Interface substitutions in a nanobody designed against a STAS domain-containing protein

The target is a STAS domain-containing protein from Actinomycetes.

Target sequence: MNTITTLNGTTATITVRGDIDFDTLPPLRAATDVLPAHVTGLLWDLNHTLFMDIAGLHLLFAPTPPDRPDRRVTVTGLRPQPLRLLRLAAETNPAAFPLDRLLCGSR

Starting nanobody, numbered sequentially along the chain: EVQLVESGGGLVQPGGSLTLSCAASGFTFSLYDMAWYRQAPGKKRELVAYITDGGRASYMKSVKGRFTISRDNAKNSVYLQMNSLRAEDTAVYYCAAWDLGTGRSYWGQGTLVTVSS

Co-folded model of the target and the binder:
Amino acid sequence: MNTITTLNGTTATITVRGDIDFDTLPPLRAATDVLPAHVTGLLWDLNHTLFMDIAGLHLLFAPTPPDRPDRRVTVTGLRPQPLRLLRLAAETNPAAFPLDRLLCGSR
Amino acid sequence: EVQLVESGGGLVQPGGSLTLSCAASGFTFSLYDMAWYRQAPGKKRELVAYITDGGRASYMKSVKGRFTISRDNAKNSVYLQMNSLRAEDTAVYYCAAWDLGTGRSYWGQGTLVTVSS
Repeated sequence: MNTITTLNGTTATITVRGDIDFDTLPPLRAATDVLPAHVTGLLWDLNHTLFMDIAGLHLLFAPTPPDRPDRRVTVTGLRPQPLRLLRLAAETNPAAFPLDRLLCGSR
Repeated sequence: EVQLVESGGGLVQPGGSLTLSCAASGFTFSLYDMAWYRQAPGKKRELVAYITDGGRASYMKSVKGRFTISRDNAKNSVYLQMNSLRAEDTAVYYCAAWDLGTGRSYWGQGTLVTVSS
């Protein structure tokens, strides 16, 4: 698993190549932690992610820490399995997993 | 008609083990992702374990390393092996199926697991 981060104005795009699971979550969190403070939008490009673990839900829907700016988090390029997992989670707990906000398109 | 029937629940002491089974009928089982959910009294239903149609498994953090989801497509069945059970694992456990083509989900009626001394 590797990542590429692209900055455009106040939006960062993190492209993920590989699976999202317990082993890959720490470097993915680190990639968000190093984003500049002026970044208000975060787009996850998952076009090369064929599998996402249940733990990956916490990556996409994590609340903003109180010492950091609030960021709009969206996703693009969802492959069939990650999309199915997101739909399963949202079906039973839509307040914790507001899928329609996540799928709001490129920002 | 799609049916999912859970079994294997019961009373077990902390540290004990149980195997839950879910027998599926009324659909082509090998084309479905399968999941186990649980709901404790007064809590929201939560996704515990998930297995793709190809057999790749995923778990919630609190059960990873203790629970194992598996499927047997020849028997139209999905299983949840629960080891090192704790009181917080007490819940009604539900089998669920996700139709890859239509996007519909189907649910069983649940089986109760109680972890108590």

All structures and effects on binding described here are computed predictions rather than measurements.

(1) Carrying Tyr50Leu, the binder is predicted to bind worse than the parent, the best design so far and here the starting sequence. In the binder's CDR2, Tyr50 lies against the helical target residues Gln81, Leu85 and Leu88. The mutant cannot be placed reliably on the target, which suggests that hydrophobic character alone does not replace the broad tyrosine ring.

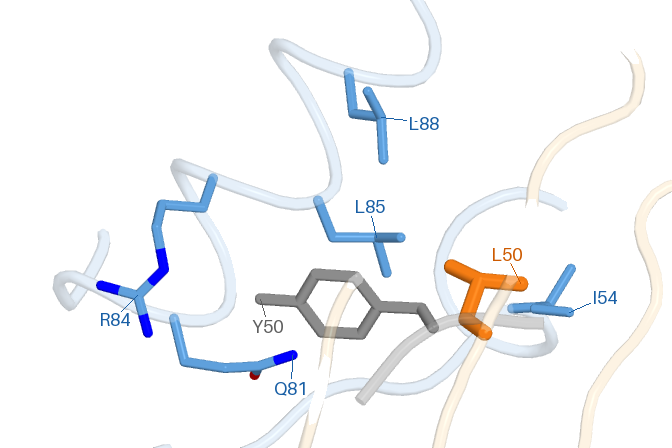
Tyr50Leu beside target Gln81, Leu85 and Leu88, with the old side chain in gray, the new one in orange and the target residues in blue. These views use one predicted model apiece and draw its polar contacts as dashes; the text goes by what most predictions agree on, which may be fewer bonds.

(2) There is reason to expect that Tyr59Trp makes binding to the target weaker. Binder Tyr59, also in CDR2, only grazes target Ile54, and the mutant has no dependable bound model. So slight a contact does not explain the loss, although the larger indole may be hard to accommodate at the edge of the interface.

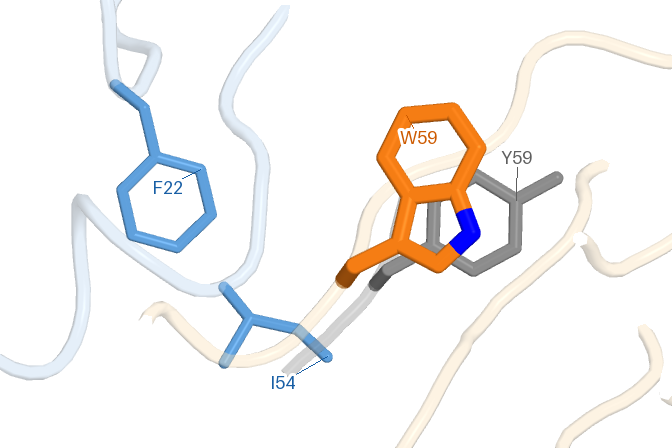
Tyr59Trp, shown with target Phe22 and Ile54.

(3) With Tyr50Arg, the binder is expected to attach to the target far less firmly. No convincing complex emerges once the ring that meets target Gln81, Leu85 and Leu88 is replaced. A flexible, charged side chain is probably a poor partner for the leucines, and the nearby target Arg84 may repel it.

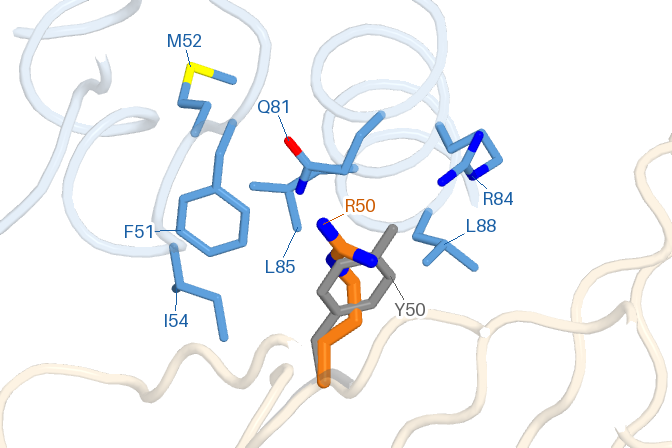
Tyr50Arg laid onto the parent's pose, among target Gln81, Arg84, Leu85 and Leu88.

(4) Substituting Leu100Thr yields a stronger predicted binder. This CDR3 residue rests against target Arg84 both before and after, so the contacts alone do not account for the gain. A shorter, beta-branched side chain may sit more comfortably beside the arginine or favor a suitable loop shape. The mutant becomes the parent.

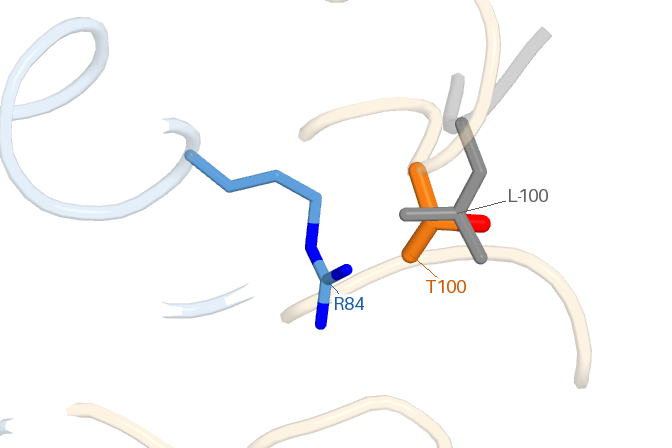
Leu100Thr next to target Arg84.

(5) Carrying Tyr50Ile, the binder is modelled as binding far worse than the parent. In this parent, Tyr50 covers target Ile54, Leu85 and Leu88 and forms a hydrogen bond with target Gln81, whereas the mutant's placement is uncertain. Isoleucine is shorter and has neither ring nor hydroxyl, so it presumably cannot span the hydrophobic patch and its polar border.

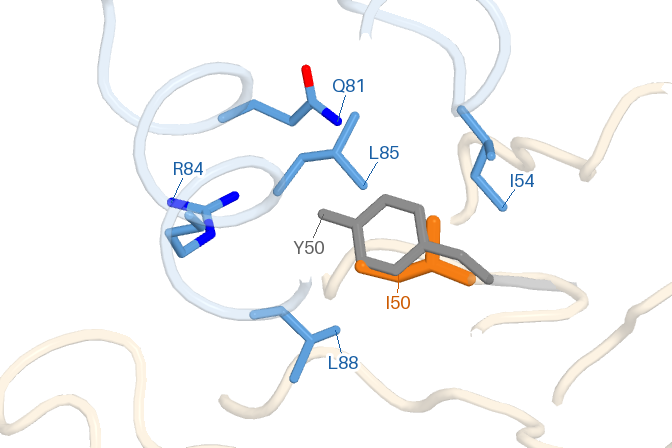
Tyr50Ile, shown with target Ile54, Gln81, Leu85 and Leu88.

(6) Ser58Asp can be expected to make binding much weaker. In the parent, Ser58 of CDR2 sits against Asp53 in a target loop, and the mutant gives no trustworthy bound arrangement. The likely cause is electrostatic, since the substitution would bring a carboxylate up to a target residue that is already negatively charged.

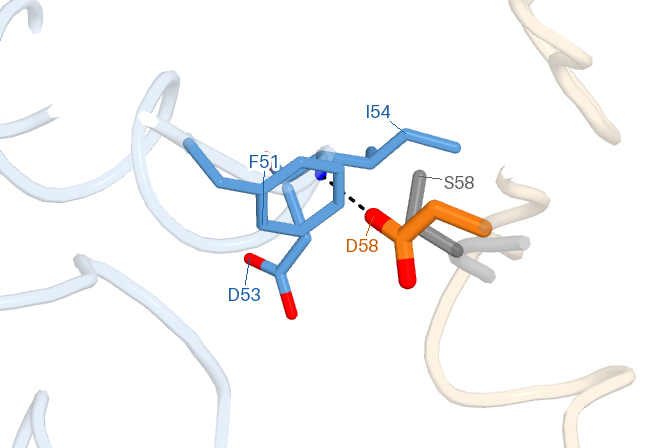
Ser58Asp beside target Phe51, Asp53 and Ile54.

(7) Bearing Arg56Asn, the binder is predicted to hold the target far less firmly. Arg56 in the binder's CDR2 forms a salt bridge with target Asp19 and leans on target Phe51, both loop residues. With asparagine, no binding mode is well defined. The short, neutral amide cannot form the salt bridge and probably offers little surface to the phenyl ring.

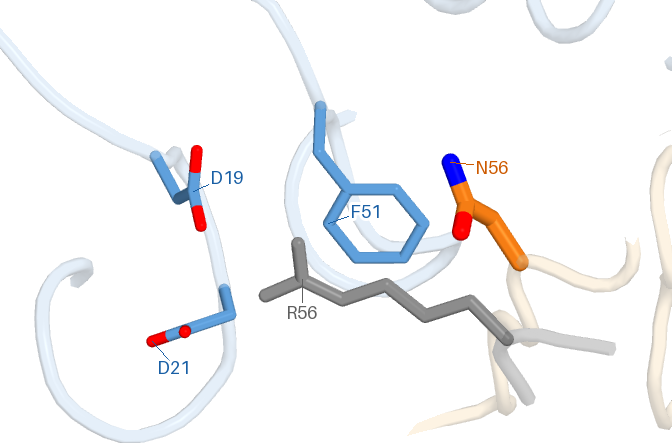
Arg56Asn, shown with target Asp19, Asp21 and Phe51.

(8) With Asp99Pro swapped in, the nanobody ends up a much stronger binder in the prediction. Asp99 in CDR3 has no persistent contact with the target, and proline only brushes target Arg84. Elsewhere, binder Asp53 gains a salt bridge to that arginine, and binder Trp98 gains contact with target Glu91 and Thr92. Hydrogen bonds are lost between binder Tyr37 and the target Leu88 backbone, and between binder Ser105 and target Glu91. The benefit thus appears indirect, perhaps because proline restricts CDR3 to a useful conformation. This mutant is now the parent.

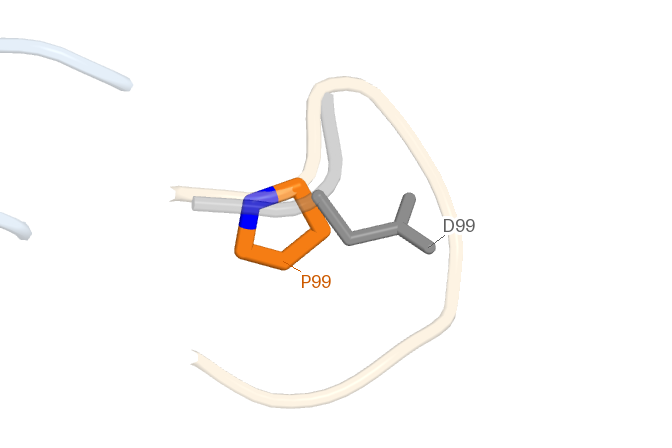
Asp99Pro in the binder, with no target residue near enough to be drawn.

(9) Carrying Thr100Val, the binder is predicted to bind much like the parent. Either side chain lies against target Arg84. Binder Tyr37 recovers its hydrogen bond to the target Leu88 backbone, while binder Thr52 loses contact with target Gln81. Valine resembles threonine in shape but lacks its hydroxyl, which suggests that shape matters more here than polarity. Thr100 is retained.

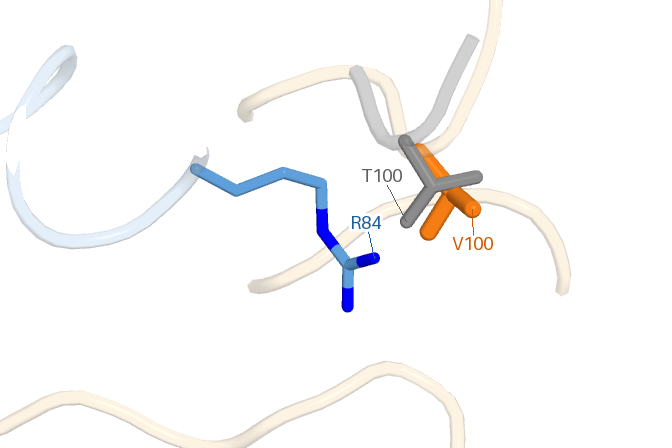
Thr100Val next to target Arg84.

(10) There is reason to expect that Asp33Trp makes binding far weaker. Asp33 in the binder's CDR1 forms a salt bridge with target Arg84. The mutant docks in another orientation, with the tryptophan against target Ile54, Leu57, Leu85, Leu88 and Ala89. This new hydrophobic contact apparently does not compensate for losing the charge pair and the parent's arrangement on the target.

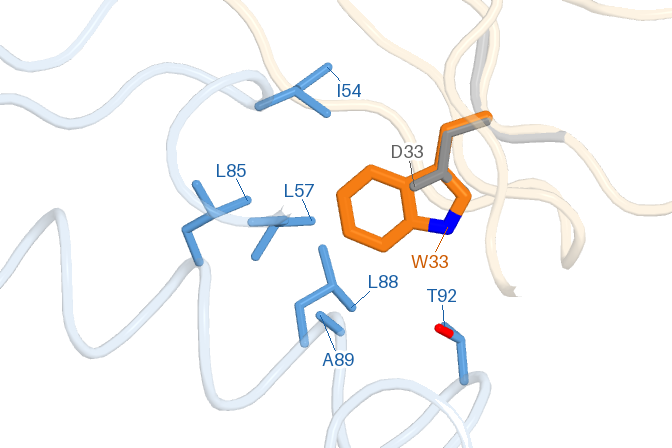
Asp33Trp with the parent laid onto the mutant's pose, near target Ile54, Leu57, Leu85, Leu88 and Ala89.

(11) With Trp98Ile, the binder is expected to attach less firmly. Trp98 in CDR3 extends over target Leu88, Glu91 and Thr92, of which isoleucine reaches only Leu88. Binder Asp53 also loses its salt bridge to target Arg84, and binder Thr52 trades contact with target Gln81 for Phe51. Binder Tyr37 settles against target Leu88 and binder Arg56 gains a salt bridge to target Asp21, but these gains seem insufficient to replace the wide indole.

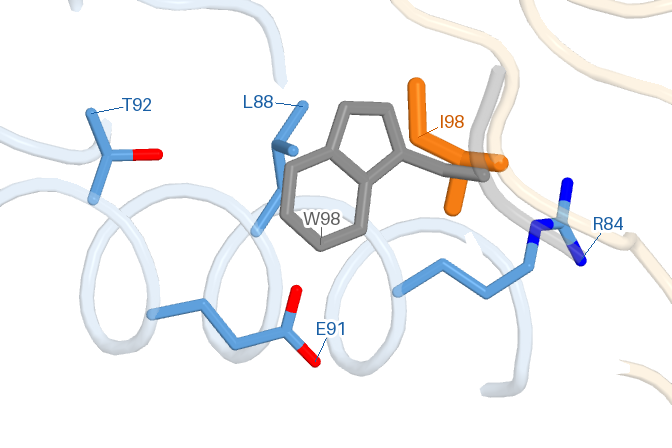
Trp98Ile, shown with target Arg84, Leu88, Glu91 and Thr92.

(12) Introducing Tyr59Val gives a binder computed to be stronger. Valine, like the tyrosine before it, makes only glancing contact with target Ile54. Binder Tyr37 regains its hydrogen bond to the target Leu88 backbone, and binder Trp98 parts from target Thr92. Since tryptophan fares worse at position 59, reduced bulk may help CDR2 settle, though the direct contact does not show this. The substitution is carried forward in the new parent.

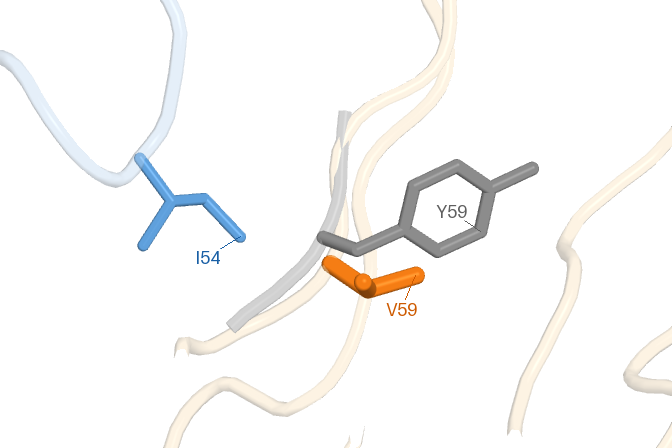
Tyr59Val beside target Ile54.

(13) Carrying Tyr50Phe, the binder is predicted to bind worse than the parent. The ring still meets target Ile54 and Leu85 and now touches target Phe51 and Asp53, but it gives up both Leu88 and the hydrogen bond to Gln81. A backbone hydrogen bond also appears between binder Arg45 and target Thr92. Because only the hydroxyl is removed, that group probably helps to position the ring by tethering it to Gln81.

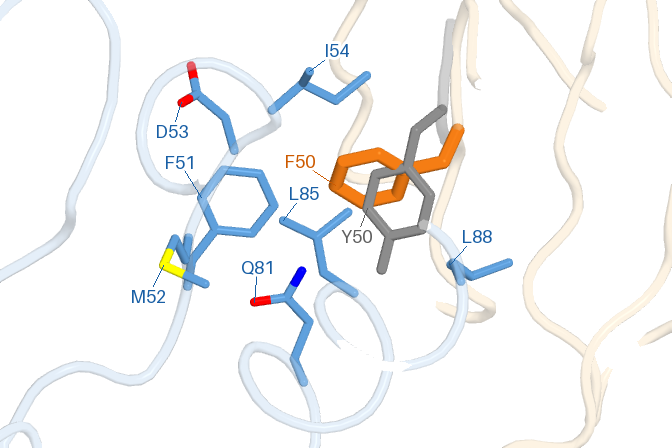
Tyr50Phe among target Phe51, Asp53, Ile54, Gln81, Leu85 and Leu88.

(14) The expectation for Ala35Trp is much weaker binding. Ala35 in the binder's CDR1 scarcely reaches target Leu88, whereas tryptophan presses against it. In the binder's framework, Tyr37 loses its hydrogen bond to the Leu88 backbone, and Trp107 shifts from target Thr92 to Glu91. The large ring plausibly acts as a wedge that displaces its neighbors.

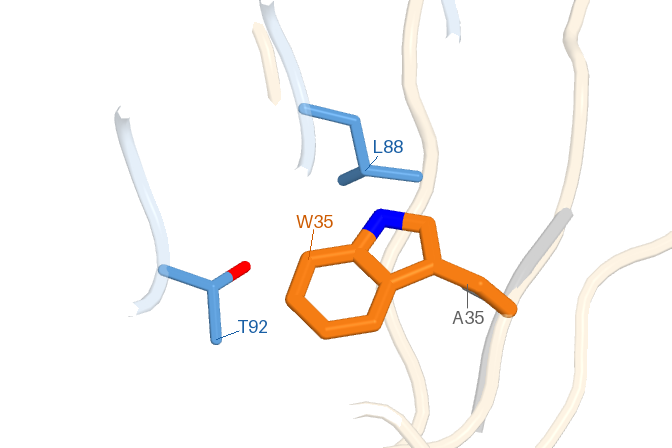
Ala35Trp, shown with target Leu88 and Thr92.

(15) Given Thr100Val, now in the parent containing Val59, the binder is expected to attach with about equal firmness. Contact with target Arg84 persists, and binder Trp98 again reaches target Thr92. The threonine hydroxyl appears dispensable in this background too, but removing it brings no clear advantage, and the parent is unchanged.

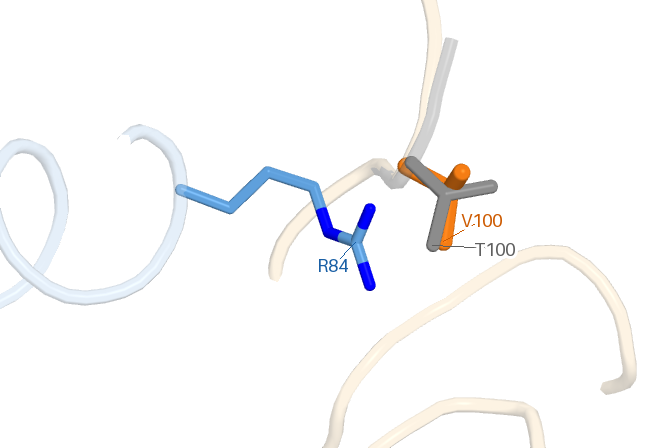
Thr100Val alongside target Arg84.

(16) Swapping in Arg56Tyr leaves a far weaker predicted binder. The parent's arginine pairs with target Asp19 and lies on target Phe51, while the mutant has no reliably modelled position. Tyrosine could in principle stack with phenylalanine, but it shares asparagine's lack of charge. Together, these mutants point to the arginine's combination of reach and positive charge as the important feature.

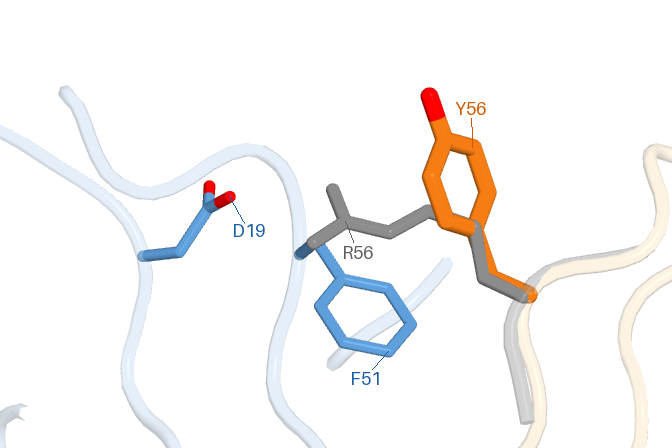
Arg56Tyr beside target Asp19 and Phe51.

(17) Carrying Trp98Ile on the Val59 background, the binder is predicted to bind worse than the parent. Tryptophan contacts target Leu88 and Glu91, and isoleucine keeps only Leu88. With no accompanying change elsewhere in the interface, this comparison supports more directly the inference that the indole's coverage of the helical surface matters. Trp98 is kept.

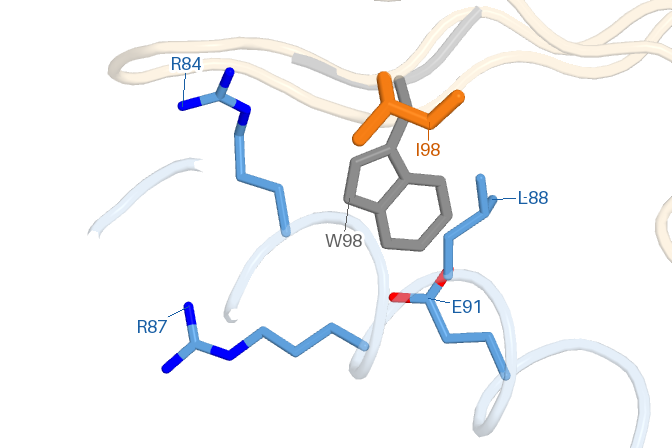
Trp98Ile among target Arg84, Arg87, Leu88 and Glu91.

The best design in the series is Tyr59Val + Asp99Pro + Leu100Thr. It is predicted to bind far better than the starting nanobody, and its interface is modelled with confidence.

Final sequence: EVQLVESGGGLVQPGGSLTLSCAASGFTFSLYDMAWYRQAPGKKRELVAYITDGGRASVMKSVKGRFTISRDNAKNSVYLQMNSLRAEDTAVYYCAAWPTGTGRSYWGQGTLVTVSS

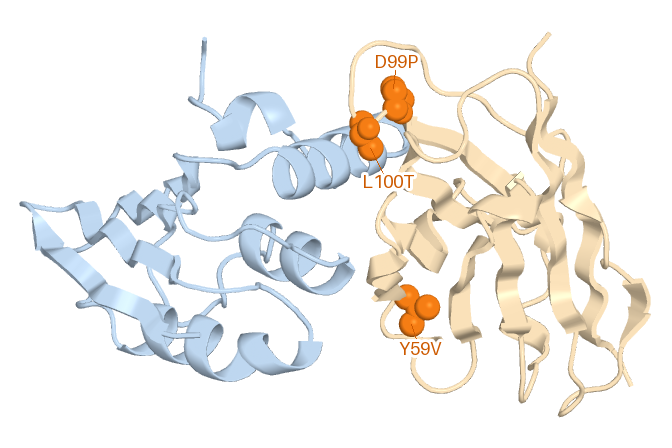
The whole final complex, with the target in pale blue, the binder in pale orange and the side chains of Tyr59Val + Asp99Pro + Leu100Thr as orange spheres.

Against this target, the predictions favor a binder that covers the hydrophobic helical residues Ile54, Leu85 and Leu88 with aromatic side chains and complements the charges around them. Binder position 50 is best served by tyrosine, whose ring lies on that patch while its hydroxyl reaches target Gln81, and position 98 by a tryptophan spanning target Leu88 and Glu91. Binder Arg56 supplies a long, positive side chain for target Asp19 and Phe51, and binder Asp33 and Asp53 pair with target Arg84. The framework residues Tyr37, Leu47, Lys64 and Trp107 add further contacts, although no mutant tests them directly.

Around these anchors, the predictions prefer compact binder residues: valine at 59, proline at 99, and threonine or valine at 100, with alanine kept at 35 and serine at 58. They disfavor tryptophan at 33, 35 or 59, a negative charge at 58 facing target Asp53, a neutral residue at 56, isoleucine at 98, and every tested replacement of Tyr50. Added hydrophobic contact appears to be a poor trade where it disturbs the existing salt bridges and hydrogen bonds.